Client: One histidine on the target touches both ends of my starting binder. It belongs to a bacterial DinB family protein, and the binder is a 63-residue minibinder.

Target: MNDLNSTLSSTLTDRYTSNAARIRELAAPLTNSQFWQKPFPFGNSFGHLVLHLTGNLNYYIGTQIANTGYVRDRPKEFNDPNPPSKEEALKRFDDAVAMVLKTIRAQSPEDWSKQYSGVGATAENRLDMVIQCAAHMQHHIGQMIYLVYELQRQKNA

Starting binder: GSIFSEEEEEEIREFLEEILEIVEELLEEFDDEDDEDYQALAIVRERIKAGLENPDAIEEFLD

Predicted starting complex, target first:
């Protein structure tokens, strides 16, 4: 494995680690009630975004690249009337990120170029998919930032 | 305007720019553009470039 392939793996590892740390930081001040609250008349709660990211990573990387056998229930990511605790949701998320990091470390240069055919994705190969999942996490972090700001505003009102 | 913070949009761009530089250096190491590994990496290059020009193009298909 050459220096550039190691740099690629390191860069991806750093991005996922940073994204996960940011989500934990944003979640830390929220009570369990706030974690599941939908503070806007549109969009999702913080907690449902955590479940969504967990299902997304476990499916597109776990099932489709790492062969974990995870079976995704996408509707429950957004519509479970009895969601888990904040603590349990974040644990599931951390486990998904740990699986992603292990998967990144296991890819040879040849593995990165393998064709990807996961349902619902337009990614052409494994590297494409892993990059898109990282960007997808960053996208939802942006939404989480606004959720935390609004939850704090409502608490102080 | 986007509903995302300017900081998060900038972080996405920085990530994509970092990966693009690595991918372009990897592509330079191939002798043969018909190599399947070259072609796989070239697809990634073009996807990244498209995302830098239109971030929404990356986000639409992962829900």
């Amino acid at each position: 494995m050459n220096d550039l392939n190691s740099t690629l793996s390191s860069t991806l590892t750093d991005r996922y680690t940073s994204n996960a740390a940011r989500i934990r930081e944003l979640a830390a001040p929220l009570t369990n009630s706030q974690f599941w609250q939908k503070p806007f008349p549109f969009g999702n709660s913080f907690g449902h975004l955590v479940l969504h990211l967990t299902g997304n990573l476990n499916y597109y990387i776990g099932t489709q690249i790492a062969n974990t056998g995870y079976v995704r229930d996408r509707p429950k990511e957004f519509n479970d009337p009895n969601p888990p605790s904040k603590e349990e949701a974040l644990k599931r998320f951390d486990d998904a990120v740990a699986m992603v990091l292990k998967t990144i470390r296991a890819q040879s240069p040849e593995d990165w170029s393998k064709q990807y055919s996961g349902v619902g994705a337009t990614a052409e190969n494994r590297l494409d998919m892993v990059i898109q999942c990282a960007a997808h996490m960053q996208h939802h972090i942006g939404q989480m930032i606004y959720l935390v700001y609004e939850l704090q505003r409502q608490k102080n009102a | 305007g986007s509903i995302f913070s300017e900081e998060e949009e900038e972080e996405i761009r920085e990530f994509l720019e970092e990966i693009l530089e690595i991918v372009e250096e990897l592509l330079e190491e191939f002798d043969d553009e018909d190599d399947e590994d070259y072609q796989a990496l070239a697809i990634v290059r073009e996807r990244i470039k498209a995302g830098l020009e239109n971030p929404d193009a990356i986000e639409e298909f992962l829900d």

Consultant: That is H139, in a largely helical site. The structures and the direction of every binding change come from computation, with no measurement to confirm them. Positions refer to the binder, and residues like H139 are the target's unless stated otherwise. Each round is compared with the parent, the best design so far.

Client: Judge F to L at position 15: does binding drop?

Consultant: Yes, it is predicted to drop. In the binder's first helix, F rests against L12, R15, I131 and A134. With L, no reliable pose emerges, perhaps because the smaller side chain underfills this mostly nonpolar patch. We keep F.

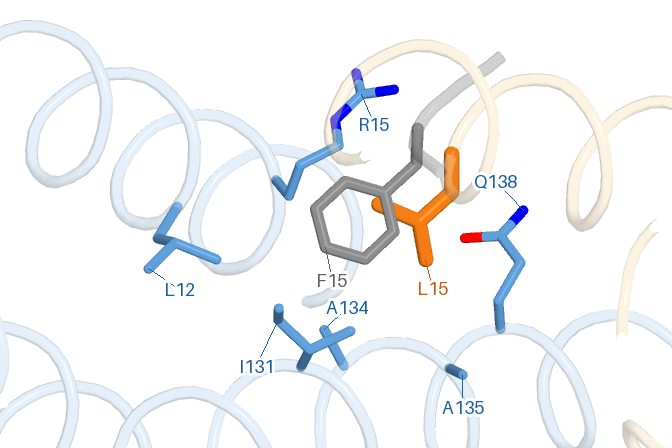
F to L at position 15 near L12, R15, I131 and A134, with the old side chain gray, the new one orange and target residues blue. Dashes in these pictures mark polar contacts in a single prediction; the text follows the consensus of the predictions, so the two can differ.

Client: In which direction does I to V at position 22 push binding?

Consultant: Nowhere, by prediction, so the parent stands. V keeps T7 and L8 but loses T11, while the binder's R47 gains a salt bridge to E124. A little trimming seems tolerable here.

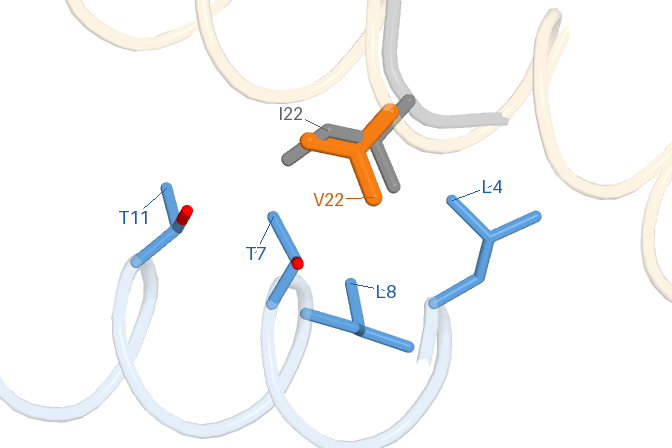
I to V at position 22, beside T7, L8 and T11.

Client: Would R to K at position 47, with L to V at position 62, hurt?

Consultant: No, it should help, and this becomes the parent. K, in the second helix, loses Q132 but preserves the D128 salt bridge and the hydrogen bond to T122's backbone. In the tail, V gives up N56, M129, Q132 and H136 and only grazes Y60, while the binder's D63 gains a backbone hydrogen bond to R72. These contacts don't readily explain the gain, and neither swap is isolated.

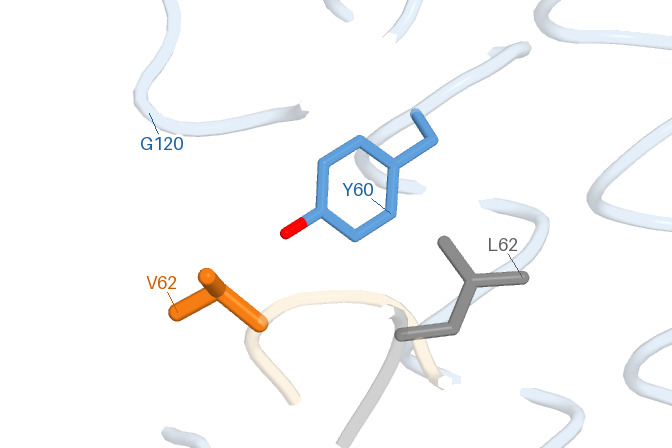
L to V at position 62 near Y60 and G120, with the old binder overlaid on the new pose.

Client: Does F to L at position 4 sacrifice binding strength?

Consultant: No, predicted strength is preserved, and the parent stays. This loop's F now lies against I145 and Y149. L merely brushes Y146, but the binder's S5 settles against that tyrosine, possibly compensating.

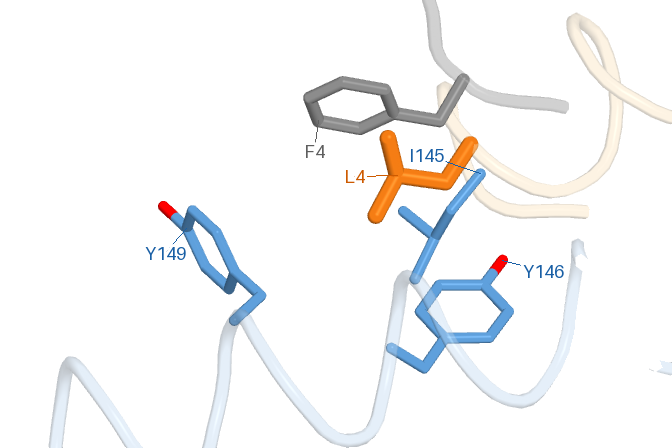
F to L at position 4, near I145, Y146 and Y149.

Client: Judge F to N at position 15 with E to Q at position 59: does binding drop?

Consultant: Yes, steeply in the prediction, so both are discarded. No dependable pose remains. E had no steady contact, so I suspect the polar N replacing the ring against L12 and I131, though the pair can't be separated.

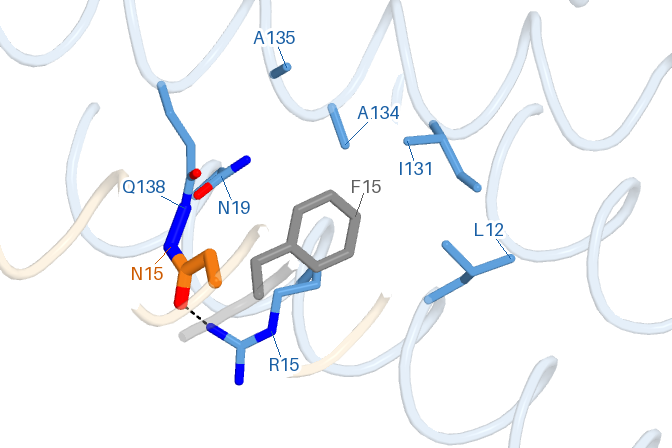
F to N at position 15, near L12, R15, I131 and A134.

Client: Which way does E to L at position 59 push binding?

Consultant: Upward, as modelled, and L carries forward. Where E found no stable partner, L nestles against A135, H136 and H139, whose methyl group and ring faces plausibly suit a hydrocarbon. The binder's I3 also gains a backbone hydrogen bond to H139, though its first helix loses some contact with I131 and T11.

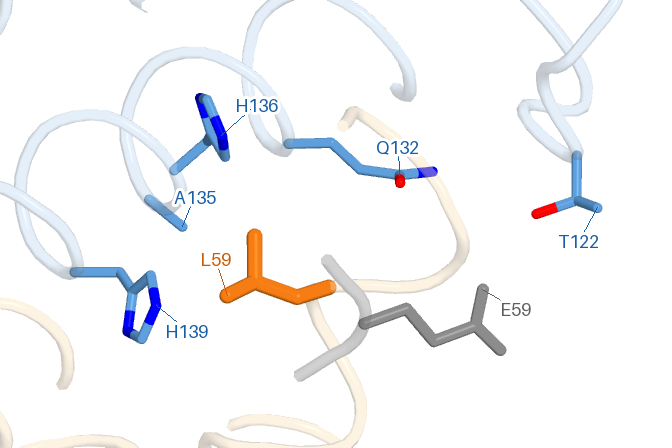
E to L at position 59, beside A135, H136 and H139.

Client: Would F to D at position 15, with I to Y at position 22, hurt?

Consultant: No, likely no real effect, but the predicted pose is different. D leaves the ring's patch for P41 and F42. Position 22 trades T7 and L8 for F40 and E150, with Y hydrogen-bonding to the latter. That doesn't show the original patch accepts a charge. The parent stays.

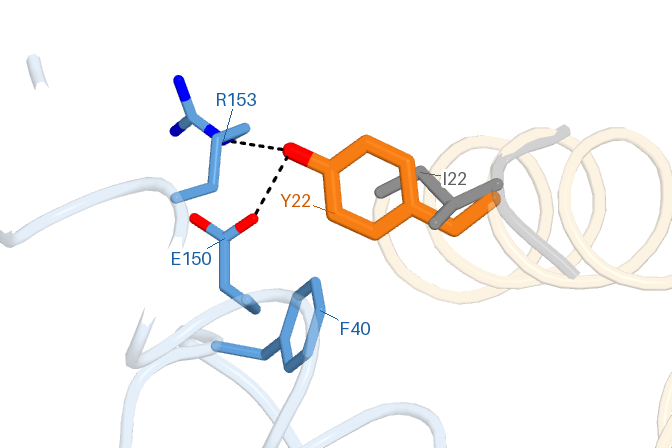
I to Y at position 22 near F40 and E150, with the old binder overlaid on the new pose.

Client: Does L to I at position 26 sacrifice strength?

Consultant: No, computed strength improves, giving a new parent. Late in the first helix, L touched only L4, whereas I reaches M1 too. Its branching may fit these greasy side chains better. The binder's F61 also gains a backbone hydrogen bond to Q132.

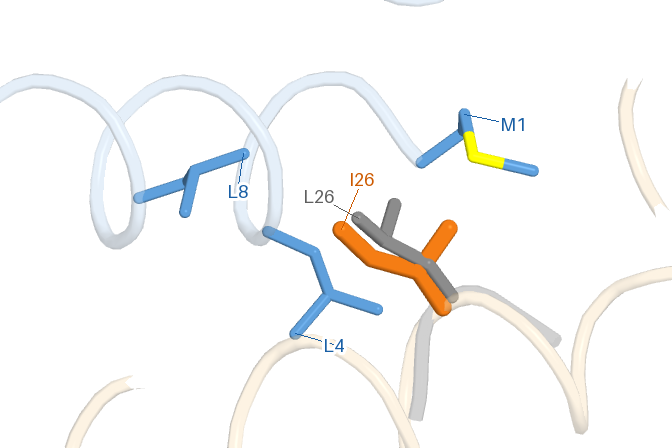
L to I at position 26, beside M1 and L4.

Client: Judge I to V at position 58: does binding drop?

Consultant: No, it is expected to hold steady. This tail residue moves from I131 to A135, another nonpolar partner, although the tail loses hydrogen bonds to G120 and H136. We keep I.

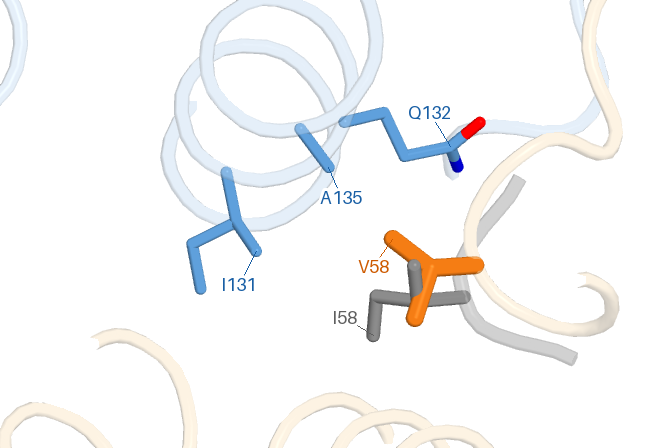
I to V at position 58, near I131 and A135.

Client: Where does E to K at position 8 push binding?

Consultant: Far downward, by prediction, so E stays. E leans on I141, while K only skims Q138, I141 and G142. The binder's opening loop loses its hold on H139 and shifts toward I145 and Y146. No salt bridge is lost at position 8, so that rearrangement may be the cost.

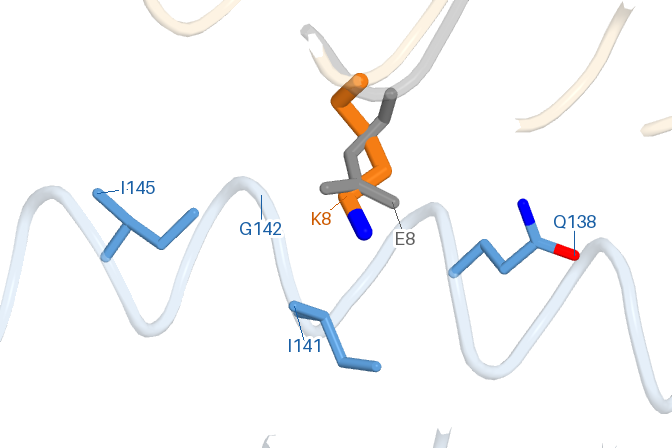
E to K at position 8, near Q138, I141 and G142.

Client: Would I to V at position 12, with L to F at position 41, hurt?

Consultant: No, it should help, and both enter the parent. V keeps Q138 but loses A135. In the second helix, L scarcely reached L127, whereas F meets P109, W112 and L127. An aromatic ring suits such a hydrophobic cluster, making it the likelier contributor, though neither swap is tried alone.

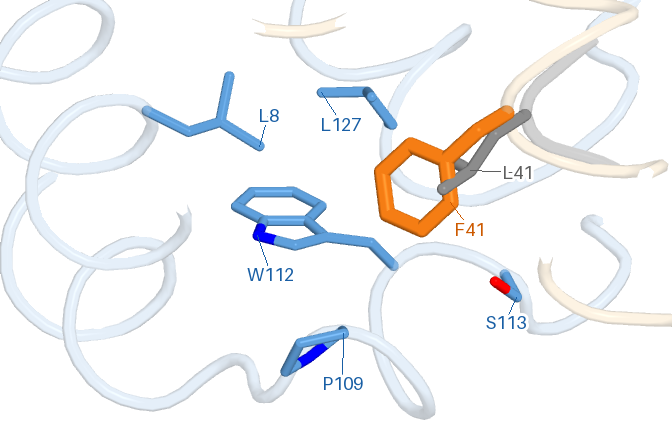
L to F at position 41, beside P109, W112 and L127.

Client: Does I to A at position 43 sacrifice strength?

Consultant: No, modelled strength is preserved. A still touches E124, so bulk seems unnecessary against that charged loop residue, though the binder's D37 loses contacts with E110 and S113. The parent stands.

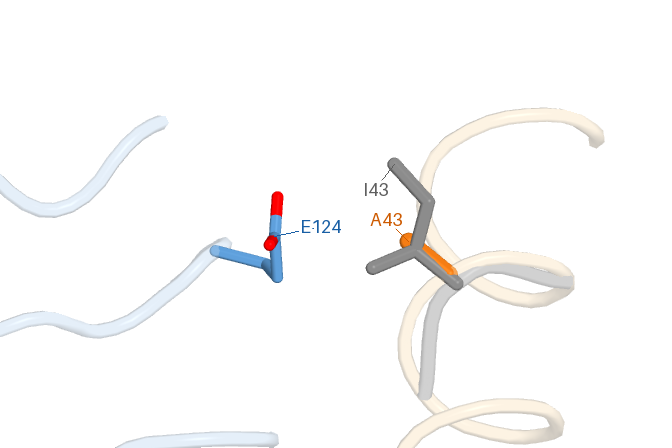
I to A at position 43, beside E124.

Client: Judge I to L at position 58 with F to G at position 61: does binding drop?

Consultant: No, the prediction holds steady, and neither is kept. L shifts from I131 to A135. G loses the ring's contact with A121 and the backbone hydrogen bond to Q132, while the binder's K47 regains T122's backbone, perhaps offsetting that.

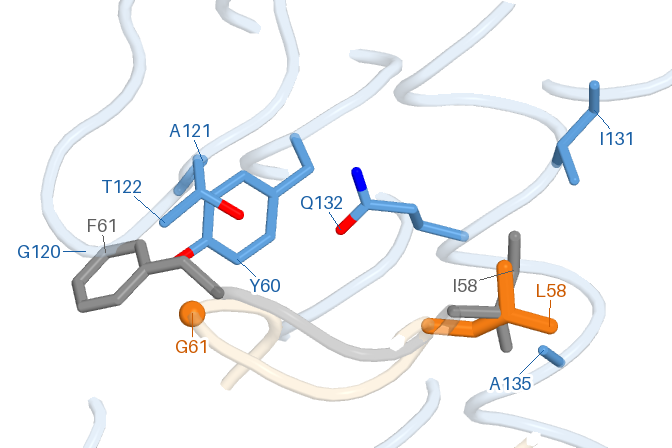
I to L at position 58 and F to G at position 61, near A121, I131, Q132 and A135.

Client: In which direction does A to G at position 40, with F to G at position 61, push binding?

Consultant: It is predicted to stay put, and so does the parent. Position 40 loses S113 and position 61 loses A121, but their hydrogen bonds to N125 and Q132 survive. Both use the binder's backbone, which glycine still supplies.

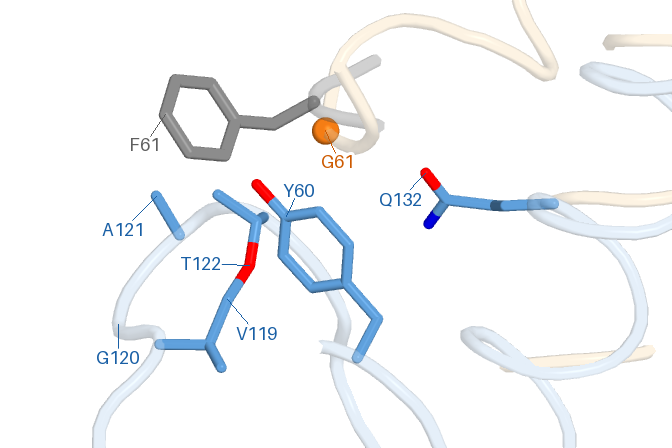
F to G at position 61, near A121 and Q132.

Client: Would D to M at position 37 hurt?

Consultant: No, likely no real effect, so D remains. In the second helix, D hydrogen-bonds to S113 but sits near the like-charged E110. M lies against P109 and E110, removing both the repulsion and the bond, which may cancel out.

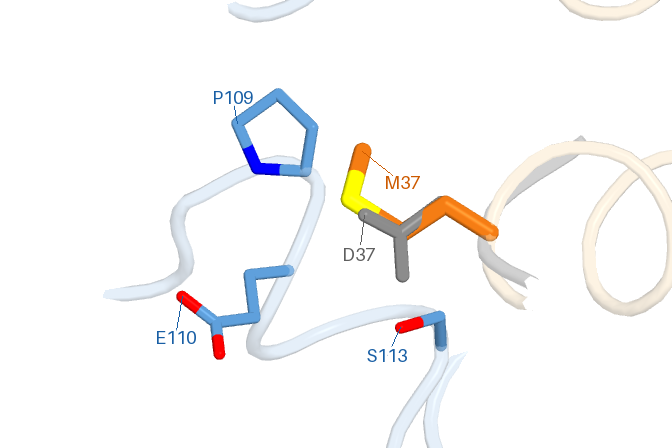
D to M at position 37, near P109, E110 and S113.

Client: Does I to L at position 3 sacrifice strength?

Consultant: No, predicted strength holds. The backbone hydrogen bond to H139 persists, and L adds contact with that histidine to no evident benefit. We keep I.

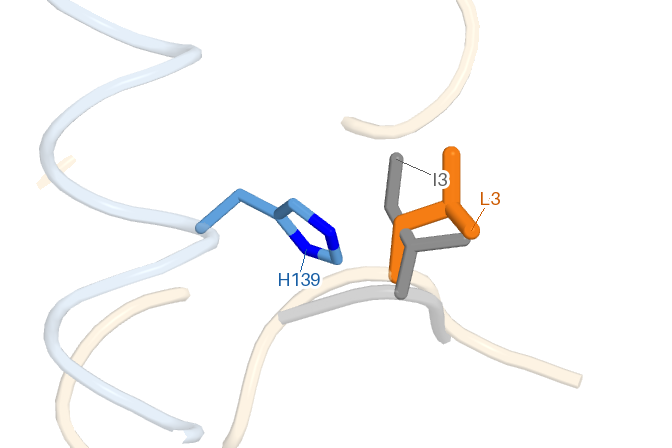
I to L at position 3, beside H139.

Client: Judge F to Y at position 61: does binding drop?

Consultant: No, it should hold steady. The ring moves from A121 to T122, and the Q132 hydrogen bond goes. Together with the glycine rounds, this suggests an undemanding position. The parent stays.

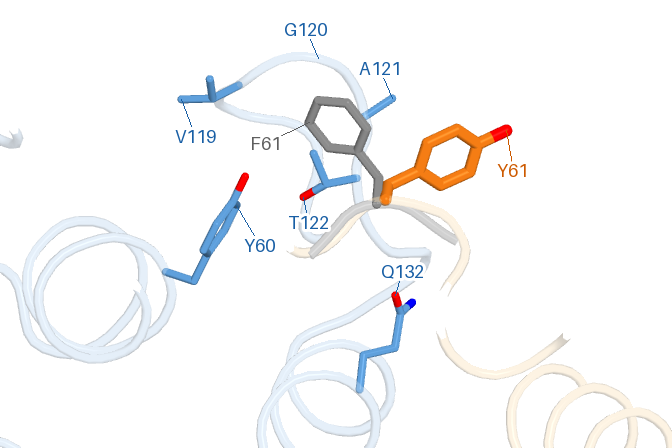
F to Y at position 61, near A121, T122 and Q132.

Client: Which way does I to F at position 22, with D to Y at position 63, push binding?

Consultant: Sharply downward, as computed, so neither is kept. F retains T7 and T11 but loses L8. The terminal D had hydrogen bonds to H52 and R72 and a salt bridge to R74, which the bulky, neutral Y only skirts. Losing that network is a plausible cause, but F may contribute.

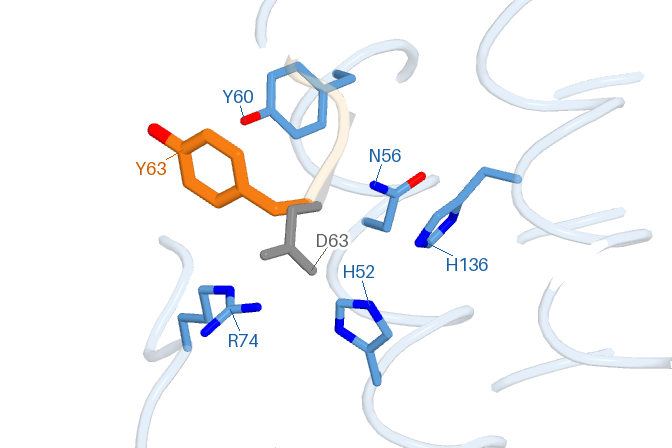
D to Y at position 63, near H52, N56 and R74.

Client: Would V to N at position 44 hurt?

Consultant: No, little change is expected, and V stays. N keeps the contact with L127 and adds a hydrogen bond to N125, which may repay the cost of putting a polar group there.

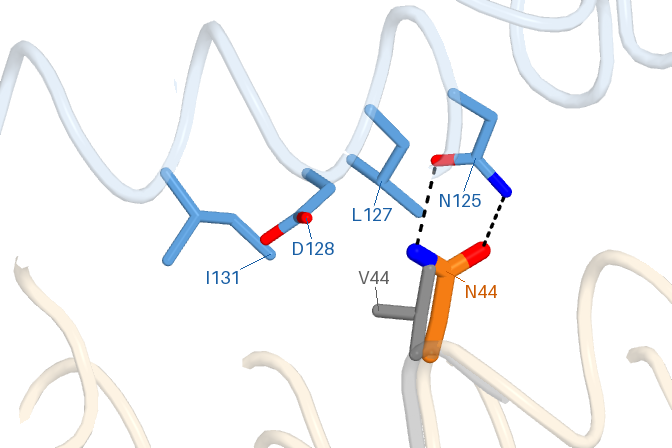
V to N at position 44, near N125 and L127.

Client: So which design comes out best?

Consultant: The parent carrying V12, I26, F41, K47, L59 and V62. It is predicted to bind far better than the start, with a confidently modelled interface.

Final binder: GSIFSEEEEEEVREFLEEILEIVEEILEEFDDEDDEDYQAFAIVREKIKAGLENPDAILEFVD

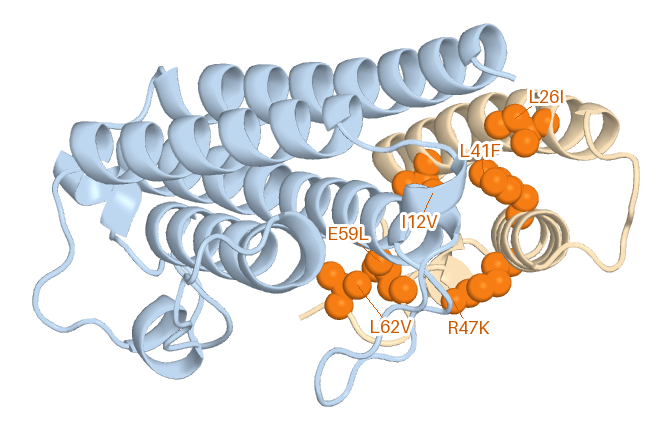
The final complex, with the target pale blue, the binder pale orange and side chains that differ from the start as orange spheres.

Client: What does this target want from a binder?

Consultant: The predictions favor well-fitted hydrophobic side chains: F at position 15 against L12 and I131, I at 26 against M1 and L4, L at 59 against A135, H136 and H139, and probably F at 41 beside W112. Around them, they support E at 8, a positive residue at 47 facing D128, and probably D at 63 facing H52 and R74. Positions 3, 43, 58 and 61 look forgiving. In this pose, they argue against a smaller or polar residue at 15, K at 8, and bulky aromatics at 22 and 63 together.